Side-chain swaps in a minibinder against a HEPN domain

The binder covers a mostly helical surface of a HEPN domain-containing protein from an Acidobacteriota bacterium, where nonpolar side chains lie among polar and charged ones. All structures and binding effects here are computed, and none has been tested by experiment.

Target: MQQLREHQRMQLESRPASSARPPLVASPAPRDVWWEHCRNNLGIARLLVHEGRPEALVATACWMAVESACRAALEQAGLPYAGDLEASLEQLAAPPDIWELQQLGRPARRLAGAERAVAWMASYLKRMAPDRTWGY

Starting binder, 83 residues: SEKVEEMVDLLVKALKSQLYKPKDPELIKKILDKLPGFTKEEAEEIRKRFLERIKEEGIEKEIPPSMVKNFIKFVDVLLEESN

Predicted starting complex, target first:
Amino acid sequence: MQQLREHQRMQLESRPASSARPPLVASPAPRDVWWEHCRNNLGIARLLVHEGRPEALVATACWMAVESACRAALEQAGLPYAGDLEASLEQLAAPPDIWELQQLGRPARRLAGAERAVAWMASYLKRMAPDRTWGY
Amino acid sequence: SEKVEEMVDLLVKALKSQLYKPKDPELIKKILDKLPGFTKEEAEEIRKRFLERIKEEGIEKEIPPSMVKNFIKFVDVLLEESN
Repeated sequence: MQQLREHQRMQLESRPASSARPPLVASPAPRDVWWEHCRNNLGIARLLVHEGRPEALVATACWMAVESACRAALEQAGLPYAGDLEASLEQLAAPPDIWELQQLGRPARRLAGAERAVAWMASYLKRMAPDRTWGY
Repeated sequence: SEKVEEMVDLLVKALKSQLYKPKDPELIKKILDKLPGFTKEEAEEIRKRFLERIKEEGIEKEIPPSMVKNFIKFVDVLLEESN
């Protein structure tokens, strides 16, 4: 739901720092929404590799997973998405090989690169937000 | 046709699930299993109808535009596979 994300952004920008008790069905934080997108898309990429599906499908799912993880990390850092994935990873000071792995070609290598990129973002999130787990 | 609209319904459902916890890889598998049953003309109709449904339902007001754009790319590749 796009409304959910835009409402979350508006809430973060305009609300006071604290609330005594969140509603039982409060909208999830944008960071957490993006992380769940990462998990879902990585799961799709794994399914596609397992089923022997075309490289283009695998690459697309991998890209969506890595971008989603990057967006979750940027939300945690309070930084905007920088217009593309490479620039956004640079904002996070991610190792350059994380980006380079997204450019590599065969399905198994694409998935392995995506797994490493997601693992890096999970490690970042674990350091910066240790009060939850960052499974993928 | 009815099978075209069924596939469009599945794709819209898959797109909407992008906002929440991964729930059912079976939905993606169901979509993949049904793809061989479509002609090239039907695949093009699915694509057209899917894009129309996104606009008709205002999905970009509910789902971040970047997610919708990425999923459309995924659907494009999916439908090319069926040809």

Each round makes one or more swaps in the template, the best design so far, and compares the variant with it.

We begin with p.Glu81Thr in binder helix 4, where the glutamate lies against the target's Pro54 and Leu57. Does the swap cost any predicted binding? No, it brings a large gain, and Thr81 enters the template. Threonine keeps only the Pro54 contact, so extra contact is not the explanation. More likely, a negative charge is poorly suited to this nonpolar patch, where it would lose water without finding a partner.

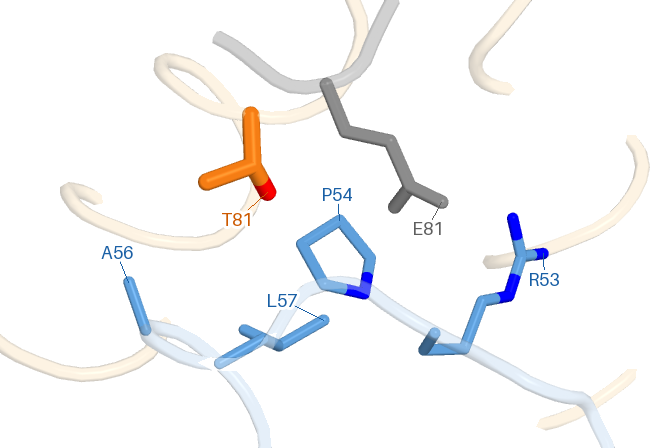
The p.Glu81Thr swap beside target Arg53, Pro54, Ala56 and Leu57, with the old side chain gray, the new one orange and target residues blue. Only one of the repeated predictions is pictured each time, with dashes for its possible hydrogen bonds; a bond that most other predictions lack is treated as absent in the text.

Asp24, in binder helix 2, has no lasting contact with the target. Does p.Asp24Asn weaken or strengthen the modelled association? It strengthens it, and Asn24 is kept. The new amide rests against target Asn40. Binder Lys23 gives up that residue, while binder Leu19 and Lys29 reach target Val33 and Glu51, respectively. An uncharged group that can both donate and accept hydrogen bonds plausibly makes a better neighbor for Asn40.

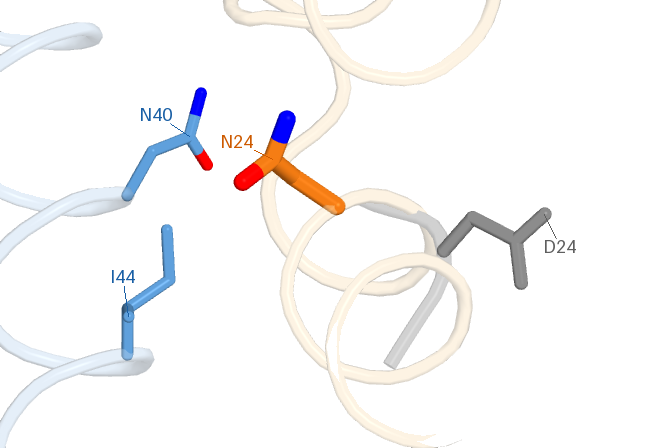
The p.Asp24Asn swap near target Asn40 and Ile44.

Also in helix 2, binder Lys21 makes a backbone hydrogen bond with target Asn40. Does p.Lys21Phe leave predicted binding unchanged? Yes, essentially, so the template stands. The ring meets target Glu36, but the hydrogen bond disappears, as does the contact of binder Leu19 with target Val33. Gains and losses may cancel.

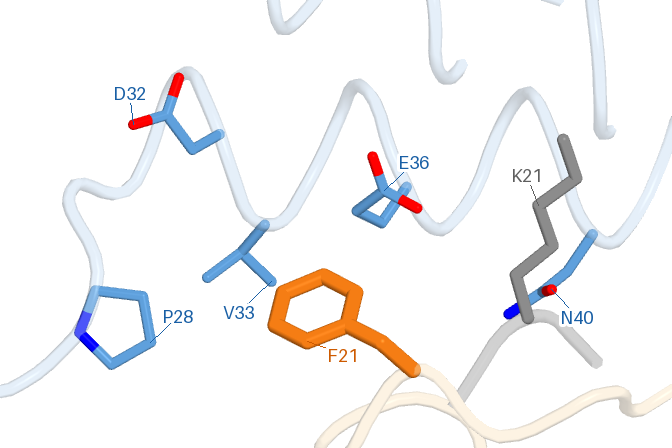
The p.Lys21Phe swap, with the old binder laid onto the new pose, near target Pro28, Asp32, Val33, Glu36 and Asn40.

Ser66, in binder helix 4, only grazes the target's Trp34 and Arg71. Would you expect p.Ser66Ala to loosen the hold? No, the predicted hold tightens, and Ala66 joins the template. Alanine settles against Trp34, although binder Leu32 loses target Leu48. A methyl group probably suits the indole ring better than a hydroxyl does, and alanine also favors a helix.

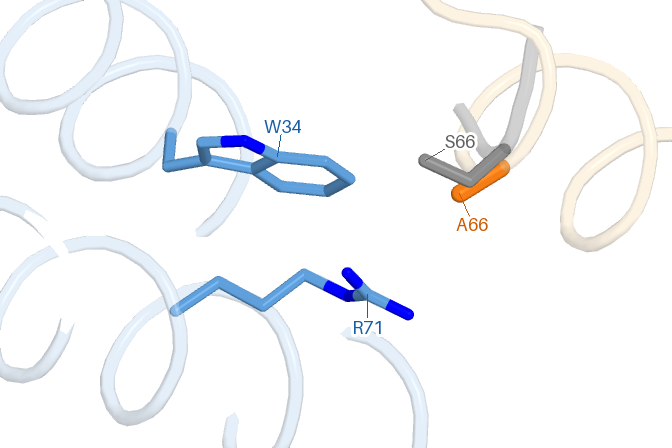
The p.Ser66Ala swap beside target Trp34 and Arg71.

Take p.Asn24Ser/p.Glu62Ala/p.Phe74Gly. Binder Asn24 touches target Asn40, binder Glu62 sits in a loop without steady contact, and Phe74 in binder helix 4 nestles among target Ile44, Leu48, Leu57, Thr60 and Met64. Does this set weaken predicted binding? Yes, severely, and it is discarded. Neither Ser24 nor Ala62 holds the target, and Gly74 merely brushes Thr60 and Met64. The binder shifts, losing its Gln18 backbone hydrogen bond to target Asn40 and its Pro25 contact with target Gly43, while its Leu32 regains target Leu48 and its Asp33 forms a salt bridge with target Arg53. Emptying a hydrophobic pocket is the likeliest cause, though the swaps are not separated.

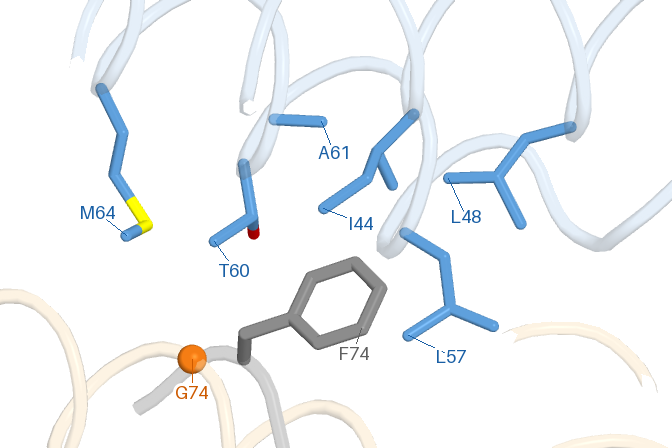
The p.Phe74Gly swap among target Ile44, Leu48, Leu57, Thr60, Ala61 and Met64.

Now consider p.Pro25Gly/p.Ile28Met/p.Phe74Lys. In binder helix 2, Pro25 covers target Gly43 and Ile44, and Ile28 covers target Ile44 and Leu47, while binder Phe74 occupies its pocket. Is predicted binding lower or higher afterward? Far lower, so the template stays. The variant cannot be placed reliably on the target, leaving no new contacts to interpret. Burying a lysine charge among nonpolar residues should be costly, but the flexible glycine and the methionine may share the blame.

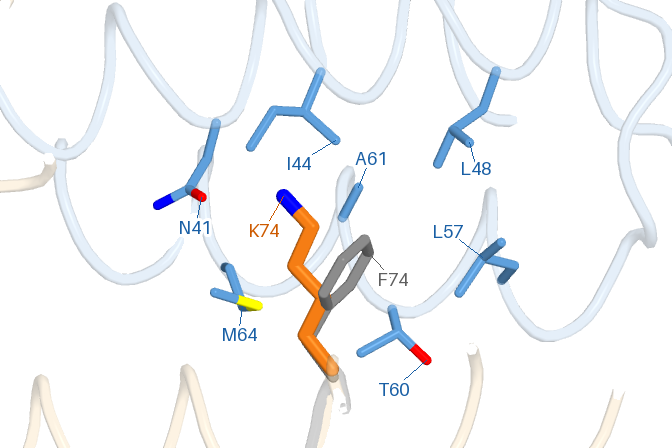
The p.Phe74Lys swap, with the variant laid onto the earlier design's pose, among target Asn41, Ile44, Leu48, Leu57, Thr60, Ala61 and Met64.

The p.Lys21Phe swap returns on a template that now carries Ala66, with binder Lys21 still making its backbone hydrogen bond to target Asn40. Does it cost anything here? No, predicted binding holds about level, and the swap is not adopted. This time the hydrogen bond survives and the ring lies along target Glu36, Arg39 and Asn40. Such polar neighbors may offer an aromatic ring little reward.

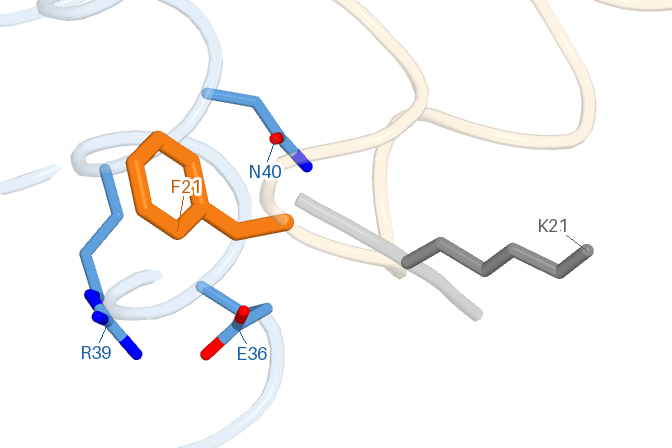
The p.Lys21Phe swap, with the old binder laid onto the new pose, beside target Glu36, Arg39 and Asn40.

Binder Pro25 sits over target Gly43 and Ile44. Does p.Pro25Lys weaken or strengthen the computed association? It does neither, and the template keeps proline. Lysine touches Gly43 and target Leu47, and binder Leu32 recovers target Leu48. The hydrocarbon part of lysine can presumably stand in for the proline ring while its charge stays in water.

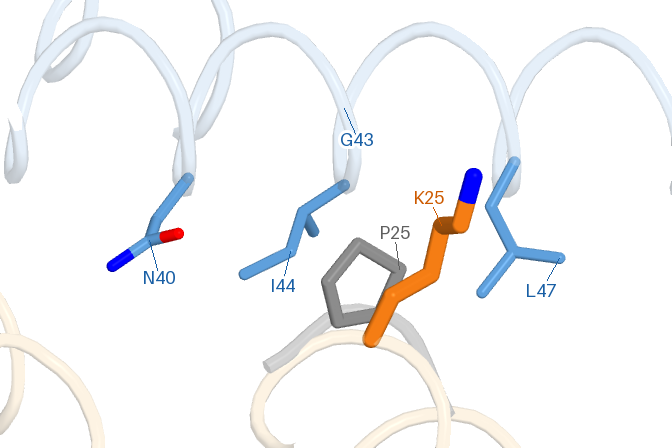
The p.Pro25Lys swap near target Asn40, Gly43, Ile44 and Leu47.

Next comes p.Lys21Phe/p.Pro25Lys/p.Ala43Lys. Binder Lys21 has its backbone bond to target Asn40, binder Pro25 covers target Gly43 and Ile44, and Ala43 in binder helix 3 has no steady contact. Does the combination leave predicted binding unchanged? No, binding goes up, and all three swaps enter the template. Phe21 now lies over target Asn40, Gly43 and Ile44, Lys25 meets target Leu47, and Lys43 stays clear of the target. Binder Asn24 gains a hydrogen bond to target Asn40, and binder Leu19 reaches target Glu36 and His37. Binder Lys29 loses target Glu51, and binder Phe74 loses target Ile44.

Phe21 and Lys25 were each neutral alone, so they may cooperate, with the ring taking the surface that proline vacates. Lys43 has not been tried alone, however, and no single swap can take the credit.

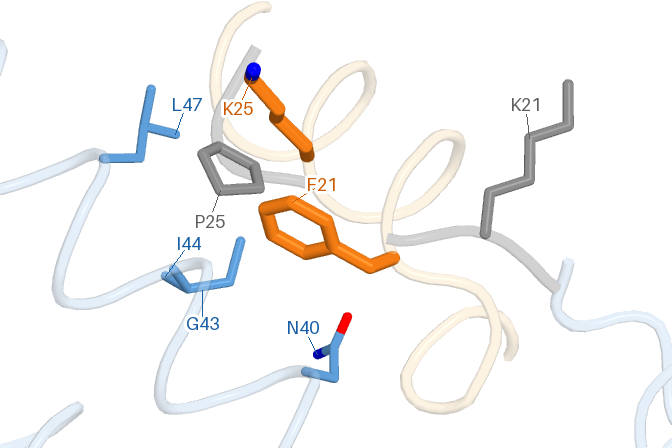
The p.Lys21Phe/p.Pro25Lys swaps beside target Asn40, Gly43, Ile44 and Leu47.

Lys73, in binder helix 4, skims target Trp63. Would you expect p.Lys73Arg to loosen the hold? No, the modelled hold is about the same, and lysine remains. Arginine does lean on Trp63, as its flat, charged end often does on aromatic rings, but the contact may be too exposed to add much.

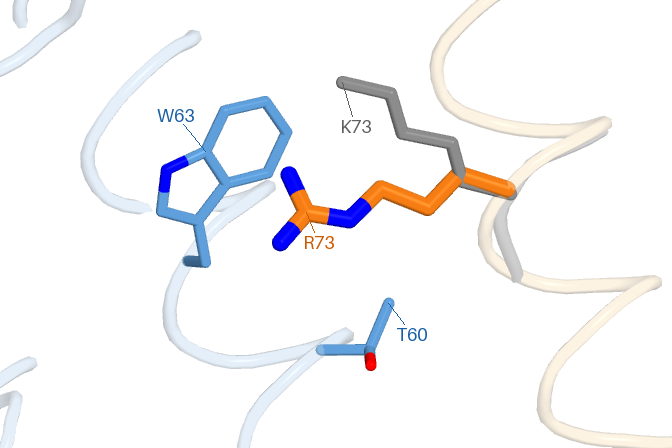
The p.Lys73Arg swap near target Thr60 and Trp63.

A turn further along, binder Val77 contacts target Ala56 and Leu57. Does p.Val77Ala weaken binding? No, predicted binding looks unaffected, and the template is retained. Alanine keeps Leu57 and lets go of Ala56, while binder Phe74 regains target Ile44. A small nonpolar group seems sufficient here.

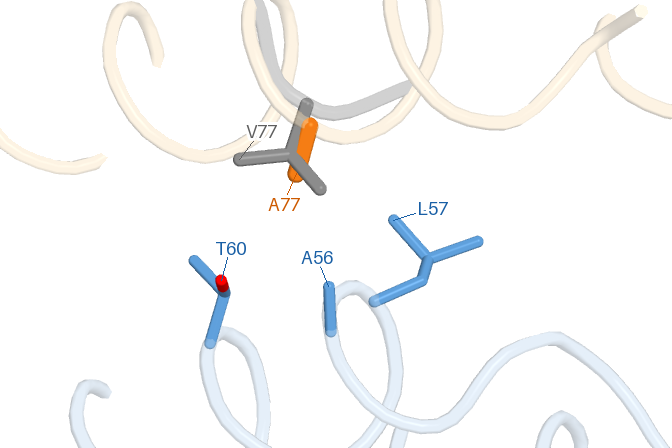
The p.Val77Ala swap beside target Ala56, Leu57 and Thr60.

Tyr20, in a binder loop, touches Met1 at the start of the target chain. Is computed binding lower or higher after p.Tyr20Ala? It is essentially the same, so tyrosine stays. Alanine loses Met1 and only just reaches target Asn40. Chain ends are often mobile, which could make that lost contact worth little.

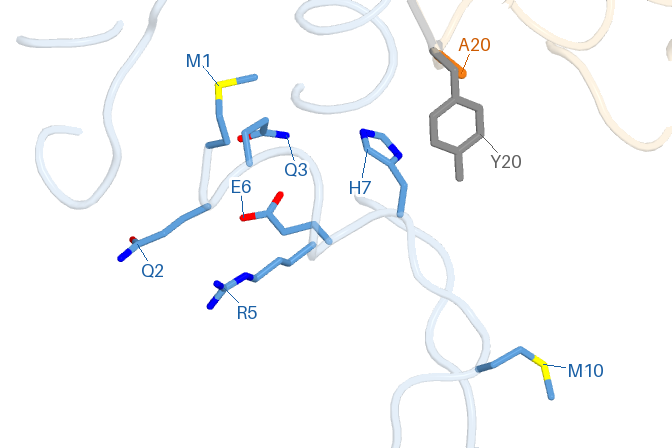
The p.Tyr20Ala swap with target Met1, Gln2, Gln3, Arg5, Glu6, His7 and Met10.

Leu78, in binder helix 4, rests against target Leu57. Does p.Leu78Gln cost any predicted binding? No, it holds steady, and the template is unchanged. Glutamine still touches Leu57, binder Leu32 now does too, and binder Phe74 picks up target Ile44. The site is probably open enough for an amide to stay in water.

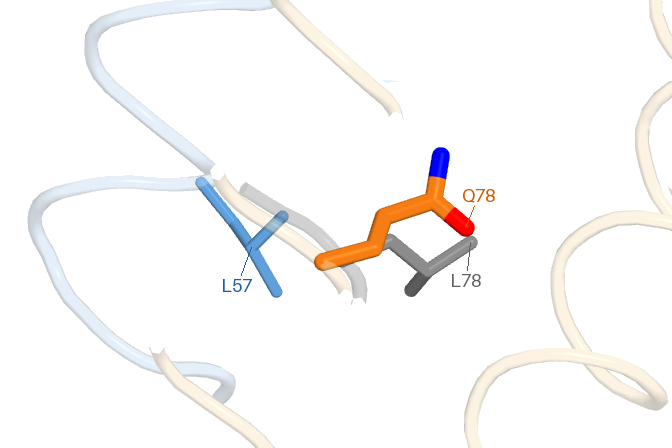
The p.Leu78Gln swap beside target Leu57.

Binder Thr81 contacts target Pro54. Does p.Thr81Gln weaken or strengthen the predicted association? Neither, so threonine is kept. Glutamine touches Pro54 and adds target Ala56. Since it is about the size of the original glutamate yet performs like threonine, the first round's gain more likely came from removing charge than from shortening the side chain.

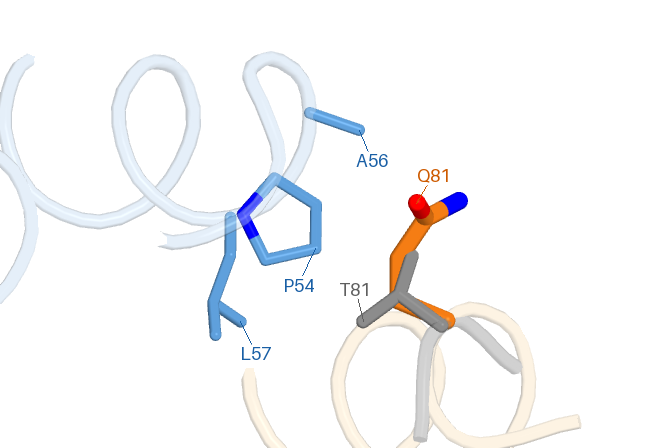
The p.Thr81Gln swap near target Pro54, Ala56 and Leu57.

The binder's loop residue Leu19 lies against target Glu36 and His37. Does p.Leu19Gly leave modelled binding unchanged? Yes, near enough, and the template stands. Glycine keeps only a faint contact with those residues, which suggests that leucine gains little from these polar neighbors.

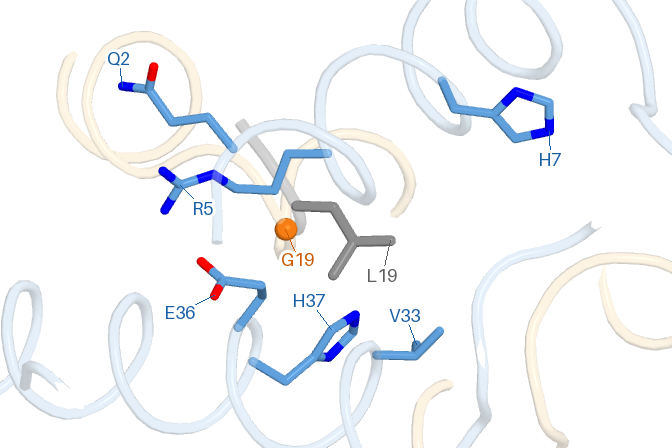
The p.Leu19Gly swap with target Gln2, Arg5, His7, Val33, Glu36 and His37.

In p.Tyr20Asp/p.Ile63Leu/p.Leu78Met, the outgoing binder residues are Tyr20 on target Met1, Ile63 in a loop without steady contact, and Leu78 on target Leu57. Would you expect the set to loosen the hold? No, the predicted hold is much as before, and the set is not carried forward. Asp20 grazes target Asn40, Leu63 stays off the target, and Met78 keeps Leu57. Binder Leu32 and Pro64 gain target Leu57 and Trp34, respectively, while binder Met67 loses target Val33. This fits the tolerance already seen at binder positions 20 and 78, although opposing effects could be hidden.

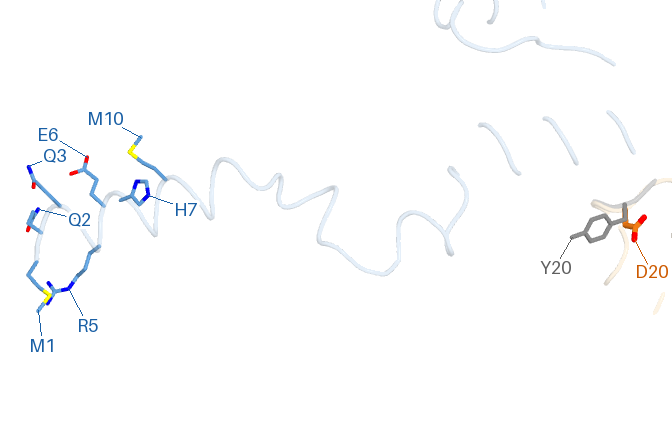
The p.Tyr20Asp swap with target Met1, Gln2, Gln3, Arg5, Glu6, His7 and Met10.

With p.Leu78Val, the binder leucine that meets target Leu57 gives way to a shorter, branched residue. Does this weaken predicted binding? No, it looks unaffected, and leucine stays. Valine preserves the contact, and binder Leu32 again reaches Leu57. Exact shape appears to matter little at this position.

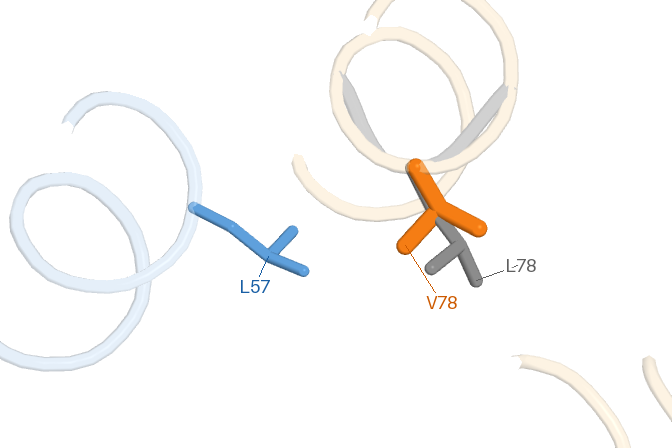
The p.Leu78Val swap beside target Leu57.

The best design overall is the template from the ninth round, p.Lys21Phe/p.Asp24Asn/p.Pro25Lys/p.Ala43Lys/p.Ser66Ala/p.Glu81Thr. It is predicted to bind far better than the starting binder, through a confidently modelled interface.

Final binder: SEKVEEMVDLLVKALKSQLYFPKNKELIKKILDKLPGFTKEEKEEIRKRFLERIKEEGIEKEIPPAMVKNFIKFVDVLLETSN

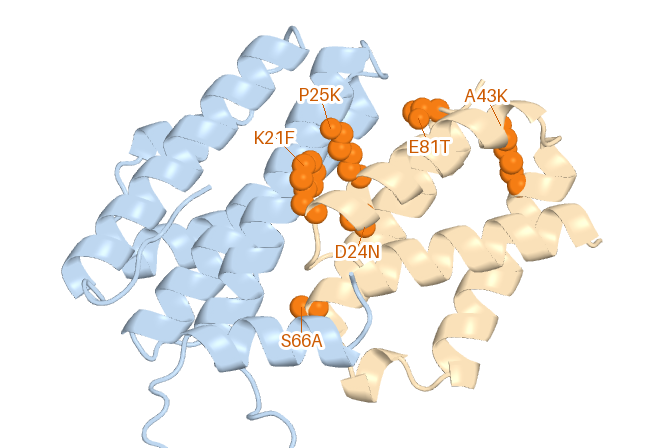
The whole final complex, with the target pale blue, the binder pale orange and the side chains that differ from the start as orange spheres.

The predictions favor a large hydrophobic residue at binder position 74, set among target Leu48, Leu57, Thr60 and Met64. Both variants lacking that phenylalanine fare far worse, though each carries other swaps. The clearest gains come from uncharged threonine at binder position 81 beside target Pro54, where glutamine serves equally, asparagine at 24 beside target Asn40, and alanine at 66 against target Trp34. Binder Phe21 and Lys25, covering target Asn40, Gly43, Ile44 and Leu47, are favored only as a set with binder Lys43.

The modelled interface also relies on contacts that no round tests directly: binder Gln18 hydrogen bonds to target His37, binder Asn70 to target Glu67, binder Met67 covers target Val33, Trp34 and His37, and binder Asp33 pairs with target Arg53. Binder positions 19, 20, 73, 77 and 78 tolerate the swaps tried without a predicted gain. The predictions argue against acidic residues at binder positions 24 and 81, serine at 66 and, less directly, glycine or lysine at 74.